The target was a STAS domain-containing protein from Chloroflexota.

Target sequence: MNGDNFMEITVTQAQGLVPISVVTPHGALDASSYKNLIQKGQELHSAGTRYLLLDLSETTFMSSAGVVALHTIALMLRGEELPDSESGWEAYKKIDRDRDTGKQKYLKLLNPTPNVDKILTMTGFKNILEVHNDLEEAVASFDL

Starting minibinder sequence: PTLREELLEHLEKIKAWAIENGLDEQYVKIVENLIEIVKASAEEDLPAAFPLVMFVEAYIKSQA

Co-folded model of the target and the binder:
Amino acid sequence: MNGDNFMEITVTQAQGLVPISVVTPHGALDASSYKNLIQKGQELHSAGTRYLLLDLSETTFMSSAGVVALHTIALMLRGEELPDSESGWEAYKKIDRDRDTGKQKYLKLLNPTPNVDKILTMTGFKNILEVHNDLEEAVASFDL
Amino acid sequence: PTLREELLEHLEKIKAWAIENGLDEQYVKIVENLIEIVKASAEEDLPAAFPLVMFVEAYIKSQA
């Protein structure tokens, strides 16, 4: 609780073909902050959010932990059971790869900074998560 | 072995597998990039690298 850095996260709503929560984290997405983003995603999902657009324009840095947060939120929005991070390597070996490899329908990314864009490219996550550079285009893309 | 060593050993196996199975060079490059990321990661980031490596392994294998 008190050992983690606070991350400011702004939430707004957009209306495309479906209602969309637009979530903007501020600052670095790394080992000290990524769980805060996961927790926000879970709160929104429990409150009814199905479609989430993650605005990365205010994300100054993203580590591998940040990429994990993105994927975890995508799984959550699909209704998938989240991996138990406390069980270590063995828990993660049980992930069902056939369900995790397609383009995600419920989570999309907006306006990554150059540093964030680089890690998404390097990890191959642009093959899994749509990246948009225009808000209206991103909003219109959901549920097509 | 250390957590870093375990992750790197696993990634080298994925890389070898991808090459042996003739996957496009773009997928081999993704594994090479993950190796660089794990080598450069702070110790506090390494536990979060587990699910990242697992997700990418599943993705790479789906492309075979």
């Amino acid at each position: 609780m008190n050992g983690d850095n606070f991350m400011e996260i702004t939430v707004t709503q957009a209306q495309g073909l479906v209602p969309i929560s637009v979530v903007t984290p501020h600052g670095a997405l790394d080992a000290s902050s990524y769980k805060n983003l996961i927790q926000k995603g879970q709160e929104l999902h429990s409150a009814g959010t199905r479609y989430l657009l993650l605005d990365l324009s205010e994300t100054t840095f993203m580590s591998s932990a940040g990429v994990v947060a993105l994927h975890t939120i995508a799984l959550m929005l699909r209704g998938e059971e989240l991996p138990d991070s406390e069980s270590g390597w063995e828990a993660y070996k049980k992930i069902d790869r056939d369900r995790d490899t397609g383009k995600q329908k419920y989570l999309k990314l907006l306006n990554p900074t150059p540093n964030v864009d680089k890690i998404l490219t390097m990890t191959g996550f642009k093959n899994i998560l749509e990246v948009h550079n225009d808000l209206e285009e991103a909003v219109a893309s959901f549920d097509l | 072995p250390t957590l870093r060593e375990e992750l790197l050993e696993h990634l080298e196996k994925i890389k070898a597998w991808a090459i042996e199975n003739g996957l496009d060079e773009q997928y081999v490059k993704i594994v090479e990039n993950l190796i660089e990321i794990v080598k450069a990661s702070a110790e506090e980031d390494l536990p979060a690298a587990f699910p990242l490596v697992m997700f990418v392994e599943a993705y790479i294998k789906s492309q075979a």

All structures and binding effects described here were computed, and only experiments could confirm them.

The first mutant, D45A, came out far behind the starting design in the prediction. Asp45, in helix 3 of the binder, had formed a hydrogen bond to the backbone of target Ala31. An alanine side chain cannot make that bond, and the mutant could not be placed reliably on the target, which suggested that the aspartate served as an anchor. The starting sequence remained the working design.

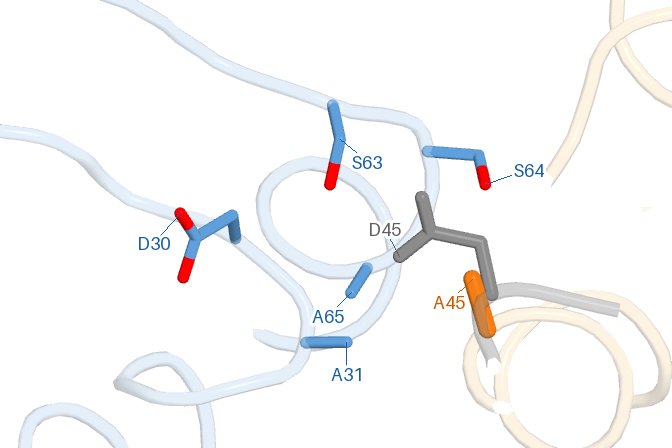
D45A is shown with the old side chain in gray, the new one in orange, and target Asp30, Ala31, Ser63, Ser64 and Ala65 in blue. Only one of the repeated predictions is pictured each time, with dashes for its possible hydrogen bonds; the text follows the consensus of the predictions, so the two can differ.

F50K was predicted to boost binding greatly. In helix 3, Phe50 had rested against target Trp89 and Tyr92, whereas the lysine touched only Trp89. Binder Leu52 also lost its contact with target Thr123. These losses did not explain the gain, although lysine, with a flexible hydrocarbon stem and a charged tip, may have suited a partly exposed site better than a rigid ring. F50K was carried into the working design.

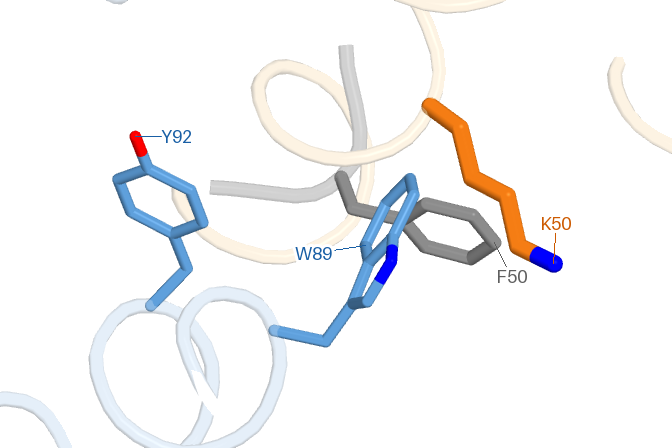
F50K is shown beside target Trp89 and Tyr92.

With N33Q, the binder was far less likely to bind, by the model. Asn33 in helix 2 had lain against target Met122 and hydrogen-bonded to its backbone. Glutamine offers the same amide on a chain one carbon longer, yet the mutant had no dependable binding position. The bond probably required the shorter reach of asparagine.

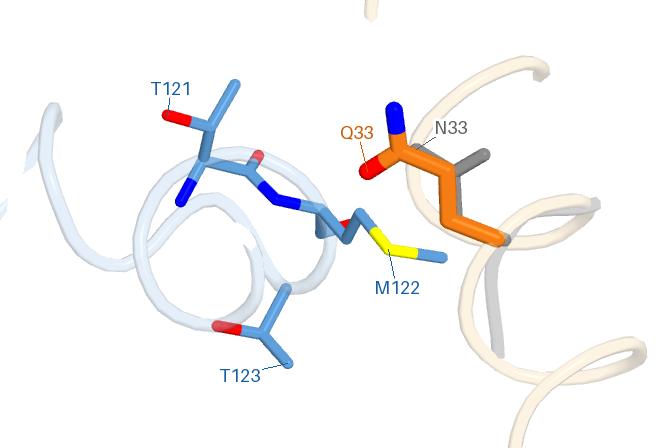
The N33Q mutant is laid onto the earlier design's pose, near target Thr121, Met122 and Thr123.

L52I was expected to hurt binding severely. Leu52 in helix 3 had contacted target Ser64, Val67 and Phe125; isoleucine kept Val67 and Phe125 but exchanged Ser64 for Val68. Since these side chains are alike in size and hydrophobicity, shape was the likely cause. Isoleucine branches closer to the backbone, which changes its fit and is somewhat less favorable in a helix.

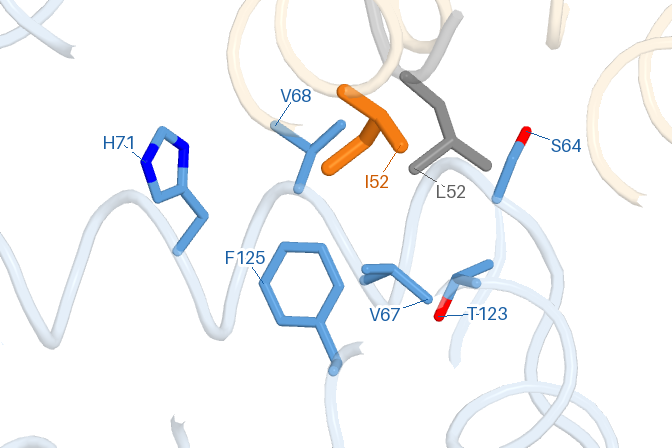
L52I appears among target Ser64, Val67, Val68 and Phe125.

M54W left predicted binding about where it was. Met54 in helix 3 had touched target Trp89, and the larger tryptophan reached both Trp89 and target Lys93. Meanwhile, binder Lys50 lost its own contact with Trp89, so the gain and loss may have offset each other. The working design kept methionine.

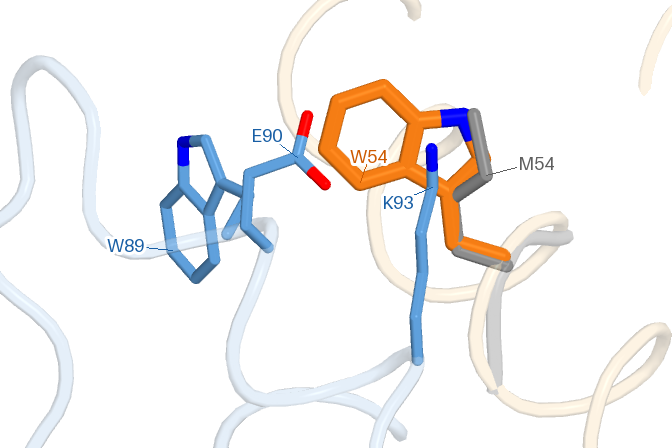
M54W is drawn with target Trp89, Glu90 and Lys93.

L34H was predicted to diminish binding. Leu34 in helix 2 had only grazed target Thr123. Histidine made fuller contact there, but binder Ile37 parted from target Met122. The polar ring may have disturbed the way this helix lay on the target, costing more than its own contact returned.

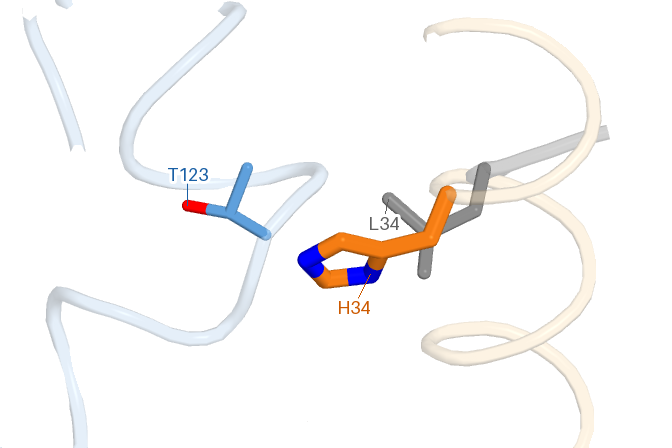
L34H is shown next to target Thr123.

The A48L mutant fell behind the working design in the prediction. Ala48 in helix 3 had sat against target Ala65. Leucine retained that contact and reached target Tyr34, while binder Met54 picked up target Glu90. The added contacts brought no advantage, perhaps because a bulky side chain crowded a place where the two proteins approached closely.

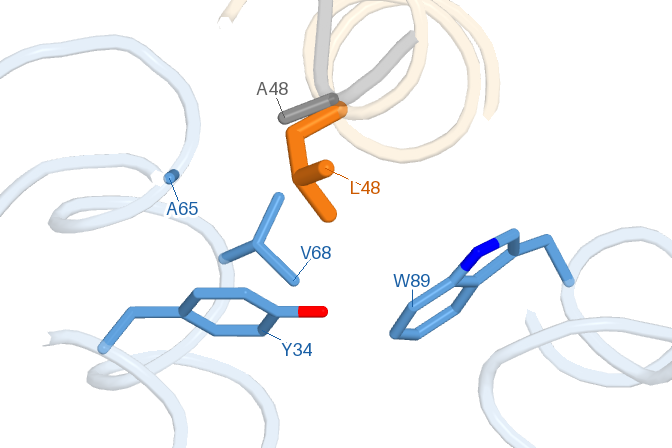
A48L appears with target Tyr34, Ala65, Val68 and Trp89.

By the model, D45W made binding much less likely. The hydrogen bond from binder Asp45 to the backbone of target Ala31 was again removed, and again no reliable complex emerged. That both a small and a large replacement had this effect pointed to a need for the aspartate's carboxylate.

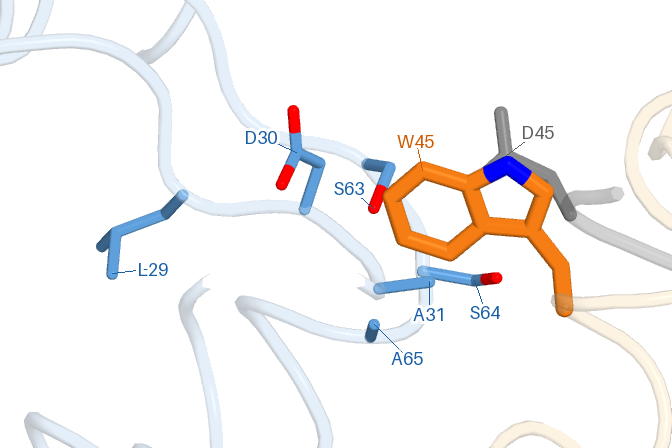
D45W is shown near target Asp30, Ala31, Ser63 and Ser64.

W17F was expected to hurt binding. Neither tryptophan nor phenylalanine at this helix 1 position touched the target consistently. Elsewhere, new hydrogen bonds joined binder Gln26 to target Asn127 and the backbone of binder Ser62 to target Arg97. The contacts did not account for the decline; possibly the smaller ring supported the binder's own fold less well.

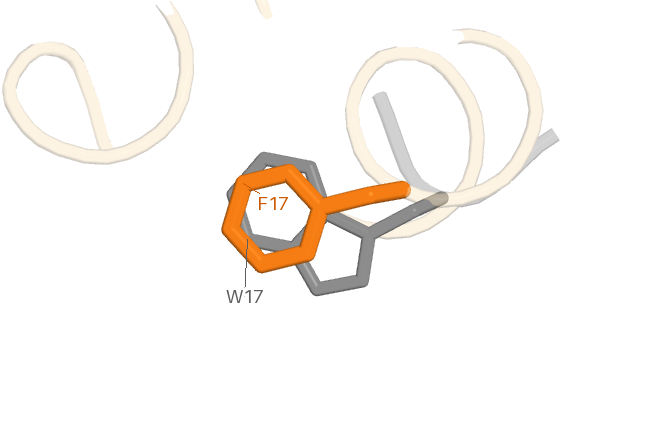
W17F is shown with no target residue close enough to be drawn.

Y59W came out roughly level with the working design in the prediction. Tyr59 in helix 3 had hydrogen-bonded to target Asn127 and leaned on target Ile128. Tryptophan lay against both without the hydrogen bond, so its broader surface may have compensated for the missing polar interaction. Tyrosine was retained.

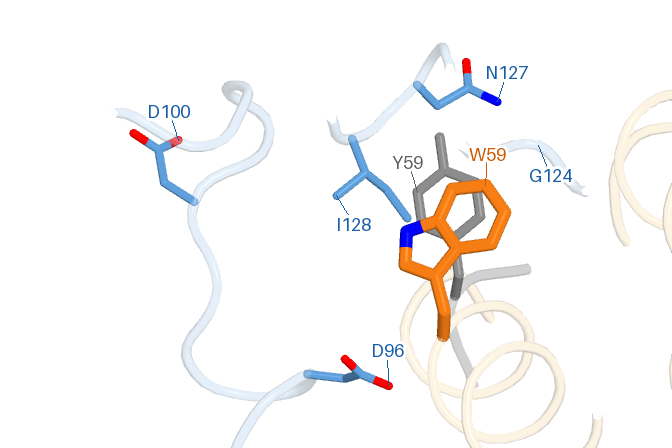
Y59W is drawn near target Gly124, Asn127 and Ile128.

The prediction for I30Y was diminished binding. Ile30 in helix 2 had packed against target Thr123 and Gly124, and tyrosine preserved both contacts while adding a hydrogen bond to target Asn127. Nothing in these contacts explained the setback, though the long ring may have been harder to accommodate than the compact isoleucine.

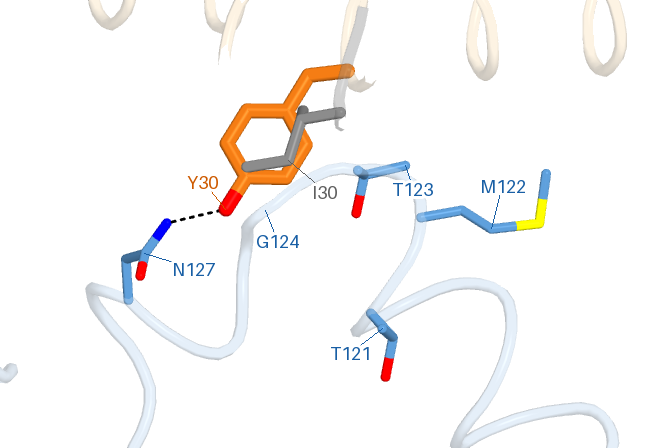
I30Y appears beside target Thr123, Gly124 and Asn127.

A48S was expected neither to help nor to hurt. Like alanine, serine touched target Ala65, and it added hydrogen bonds to that residue's backbone and to target Ser64. The backbone of binder Asp45 also bonded to Ser64, while binder Lys50 lost target Trp89. Taken with A48L, this suggested that small size mattered more here than polarity, since new hydrogen bonds often merely replace those made with water. Ala48 stayed in the working design.

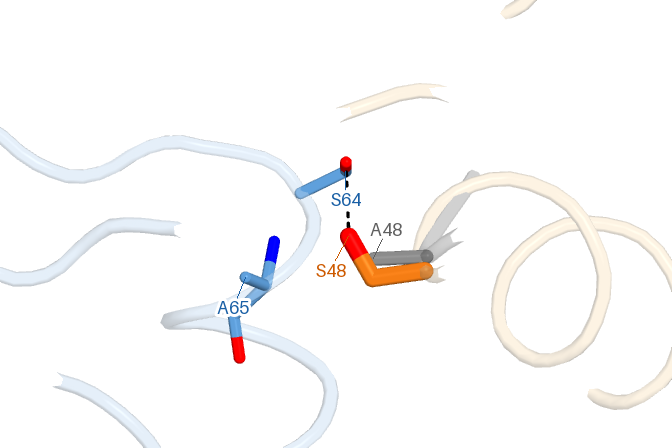
A48S is shown with target Ser64 and Ala65.

P51I came out ahead in the prediction. Pro51 in helix 3 had contacted target Val68, Trp89 and Tyr92, whereas isoleucine kept Val68 and met the target loop residues Asp84 and Ser85. In addition, binder Lys50 hydrogen-bonded to the backbone of Ser85, and binder Glu6 gained both packing and a hydrogen bond with Trp89. The benefit may have come from this rearranged interface, or from restoring the backbone amide hydrogen that proline lacks. P51I joined F50K in the working design.

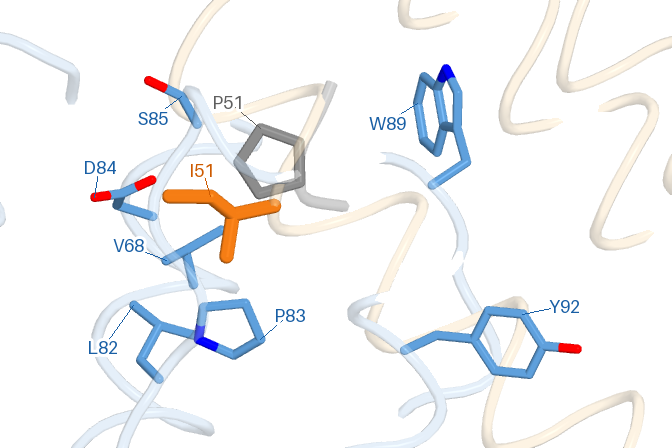
P51I is drawn among target Val68, Asp84, Ser85, Trp89 and Tyr92.

The L7I mutant was more likely to bind, by the model. Both leucine and isoleucine at this helix 1 position rested on target Trp89, and binder Met54 lost a contact with target Ala91. The contacts left the improvement unexplained, although the altered branching may have fitted better against the tryptophan or within the binder. The working design now carried L7I/F50K/P51I.

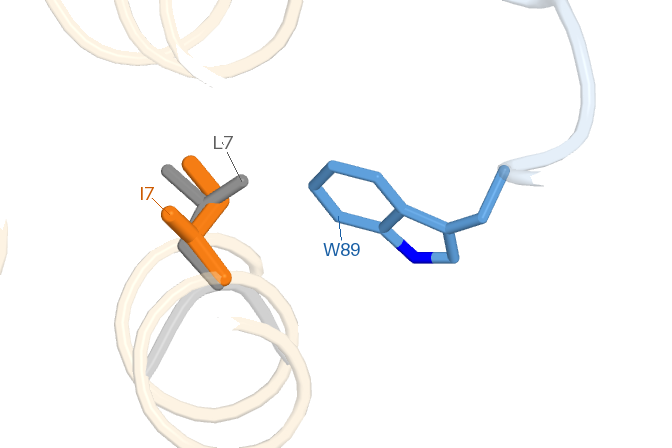
L7I is shown beside target Trp89.

A49K was predicted to diminish binding sharply. Ala49 in helix 3 had just brushed target Ser64, whereas lysine pressed against it and formed a hydrogen bond. Binder Leu52 gained target Val68, but binder Ile37 lost target Met122, binder Glu44 lost target Ala31, and binder Asp45 no longer bonded to the Ala31 backbone. The long side chain appeared to make its own contacts by displacing more valuable ones.

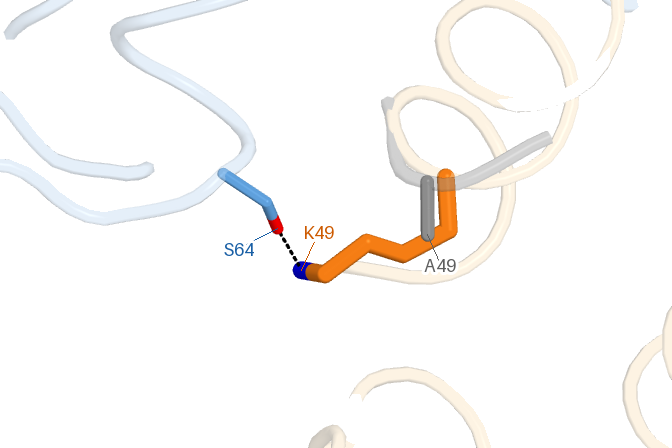
A49K appears next to target Ser64.

The prediction put D45P far behind the working design. Binder Asp45 had by now been hydrogen-bonded to target Ser63 as well as the Ala31 backbone; proline made no lasting contact, and the binder shifted. Its Leu46 met target Tyr34 and Ala65, and its Pro47 met target Ser85, but in helix 2, Ile30 left target Thr123 while Asn33 and Ile37 left target Met122. As with alanine and tryptophan, losing the aspartate seemed to unsettle the placement of the whole binder.

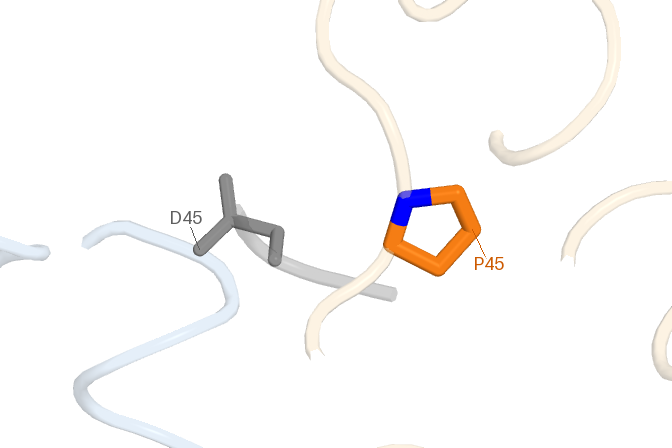
D45P is shown with the old binder laid onto the new pose and no target residue close enough to be drawn.

E6D made little difference to predicted binding. The shorter acid in helix 1 kept the hydrogen bond to target Trp89 but gave up glutamate's packing against it. Binder Met54 and Phe55 gained contact with target Tyr92 as binder Glu57 lost it, and binder Phe55 and Ala58 drew away from target Ile95. Either acid seemed adequate, and Glu6 was kept.

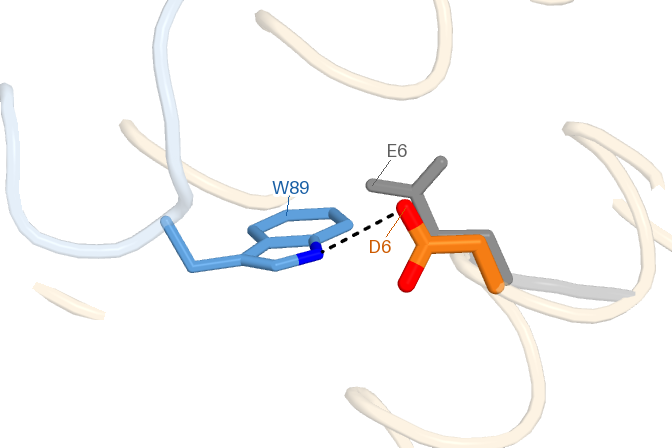
E6D is drawn with target Trp89.

The F55Y mutant was about as likely to bind as the working design, by the model. Phe55 in helix 3 had nestled among target Val68, His71, Leu75, Pro83, Ile95 and Phe125. Tyrosine kept all but Phe125 and hydrogen-bonded to target Thr72. That bond may have just repaid the cost of placing a hydroxyl in a largely hydrophobic pocket. The mutation was not carried forward.

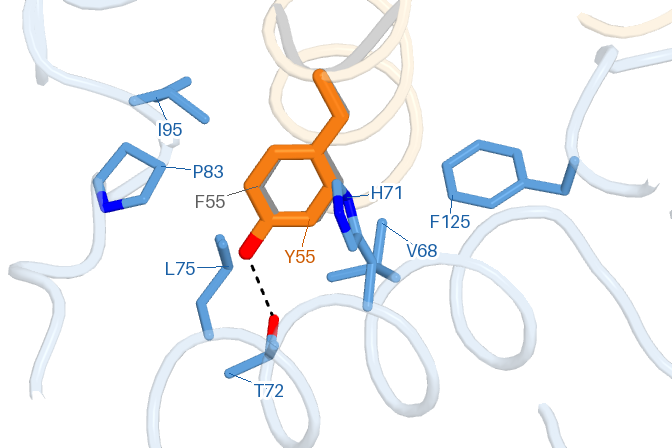
F55Y appears among target Val68, His71, Thr72, Leu75, Pro83, Ile95 and Phe125.

For N33D, the expectation was that binding would be hurt. Aspartate still touched target Met122 but lost the hydrogen bond that binder Asn33 had made to its backbone. A charged aspartate matches asparagine in size but cannot donate a hydrogen bond to a backbone carbonyl. Together with N33Q, this implied that the position needed both a donor and a short reach.

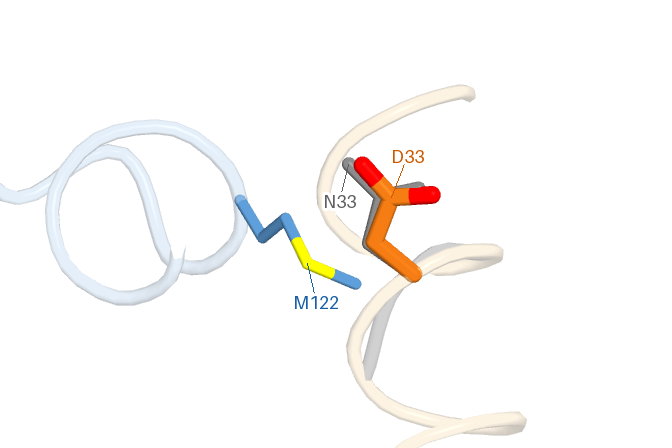
N33D is shown beside target Met122.

The best design overall was L7I/F50K/P51I, which came out far ahead of the start in the prediction and had a confidently modelled interface.

Final sequence: PTLREEILEHLEKIKAWAIENGLDEQYVKIVENLIEIVKASAEEDLPAAKILVMFVEAYIKSQA

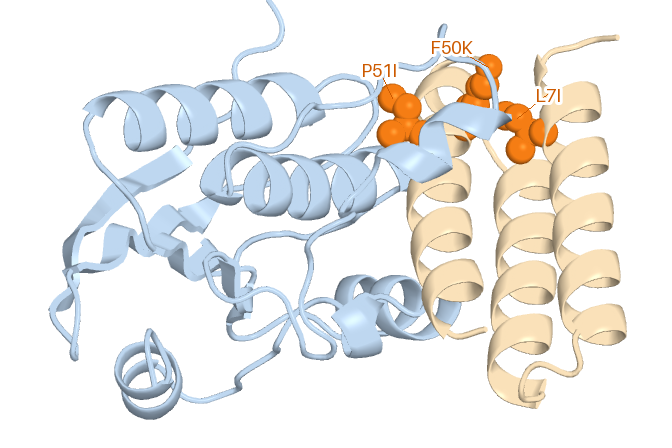
The whole final complex is shown with the target in pale blue, the binder in pale orange, and the side chains that differ from the start as orange spheres.

Against this target, the predictions favored short polar side chains placed to bond with the target backbone: binder Asp45 at target Ala31, with a further bond to Ser63, and binder Asn33 at target Met122. Every replacement tried at either position fell behind. They also favored well-fitted hydrophobic groups, with binder Ile30 against target Thr123 and Gly124, binder Ile37 against Met122, and binder Leu52 against target Val67 and Phe125. Aromatic residues suited binder position 55, where phenylalanine or tyrosine served, and position 59, where tyrosine or tryptophan did. Around target Ser85 and Trp89, the preferred binder residues were Ile7, Lys50 and Ile51, with either acid at position 6.

The predictions disfavored phenylalanine at binder position 50, proline at 51, isoleucine at 52, tyrosine at 30 and histidine at 34, as well as phenylalanine in place of Trp17 away from the interface. Binder positions 48 and 49 were best kept small, since larger side chains there made new contacts yet lowered predicted binding.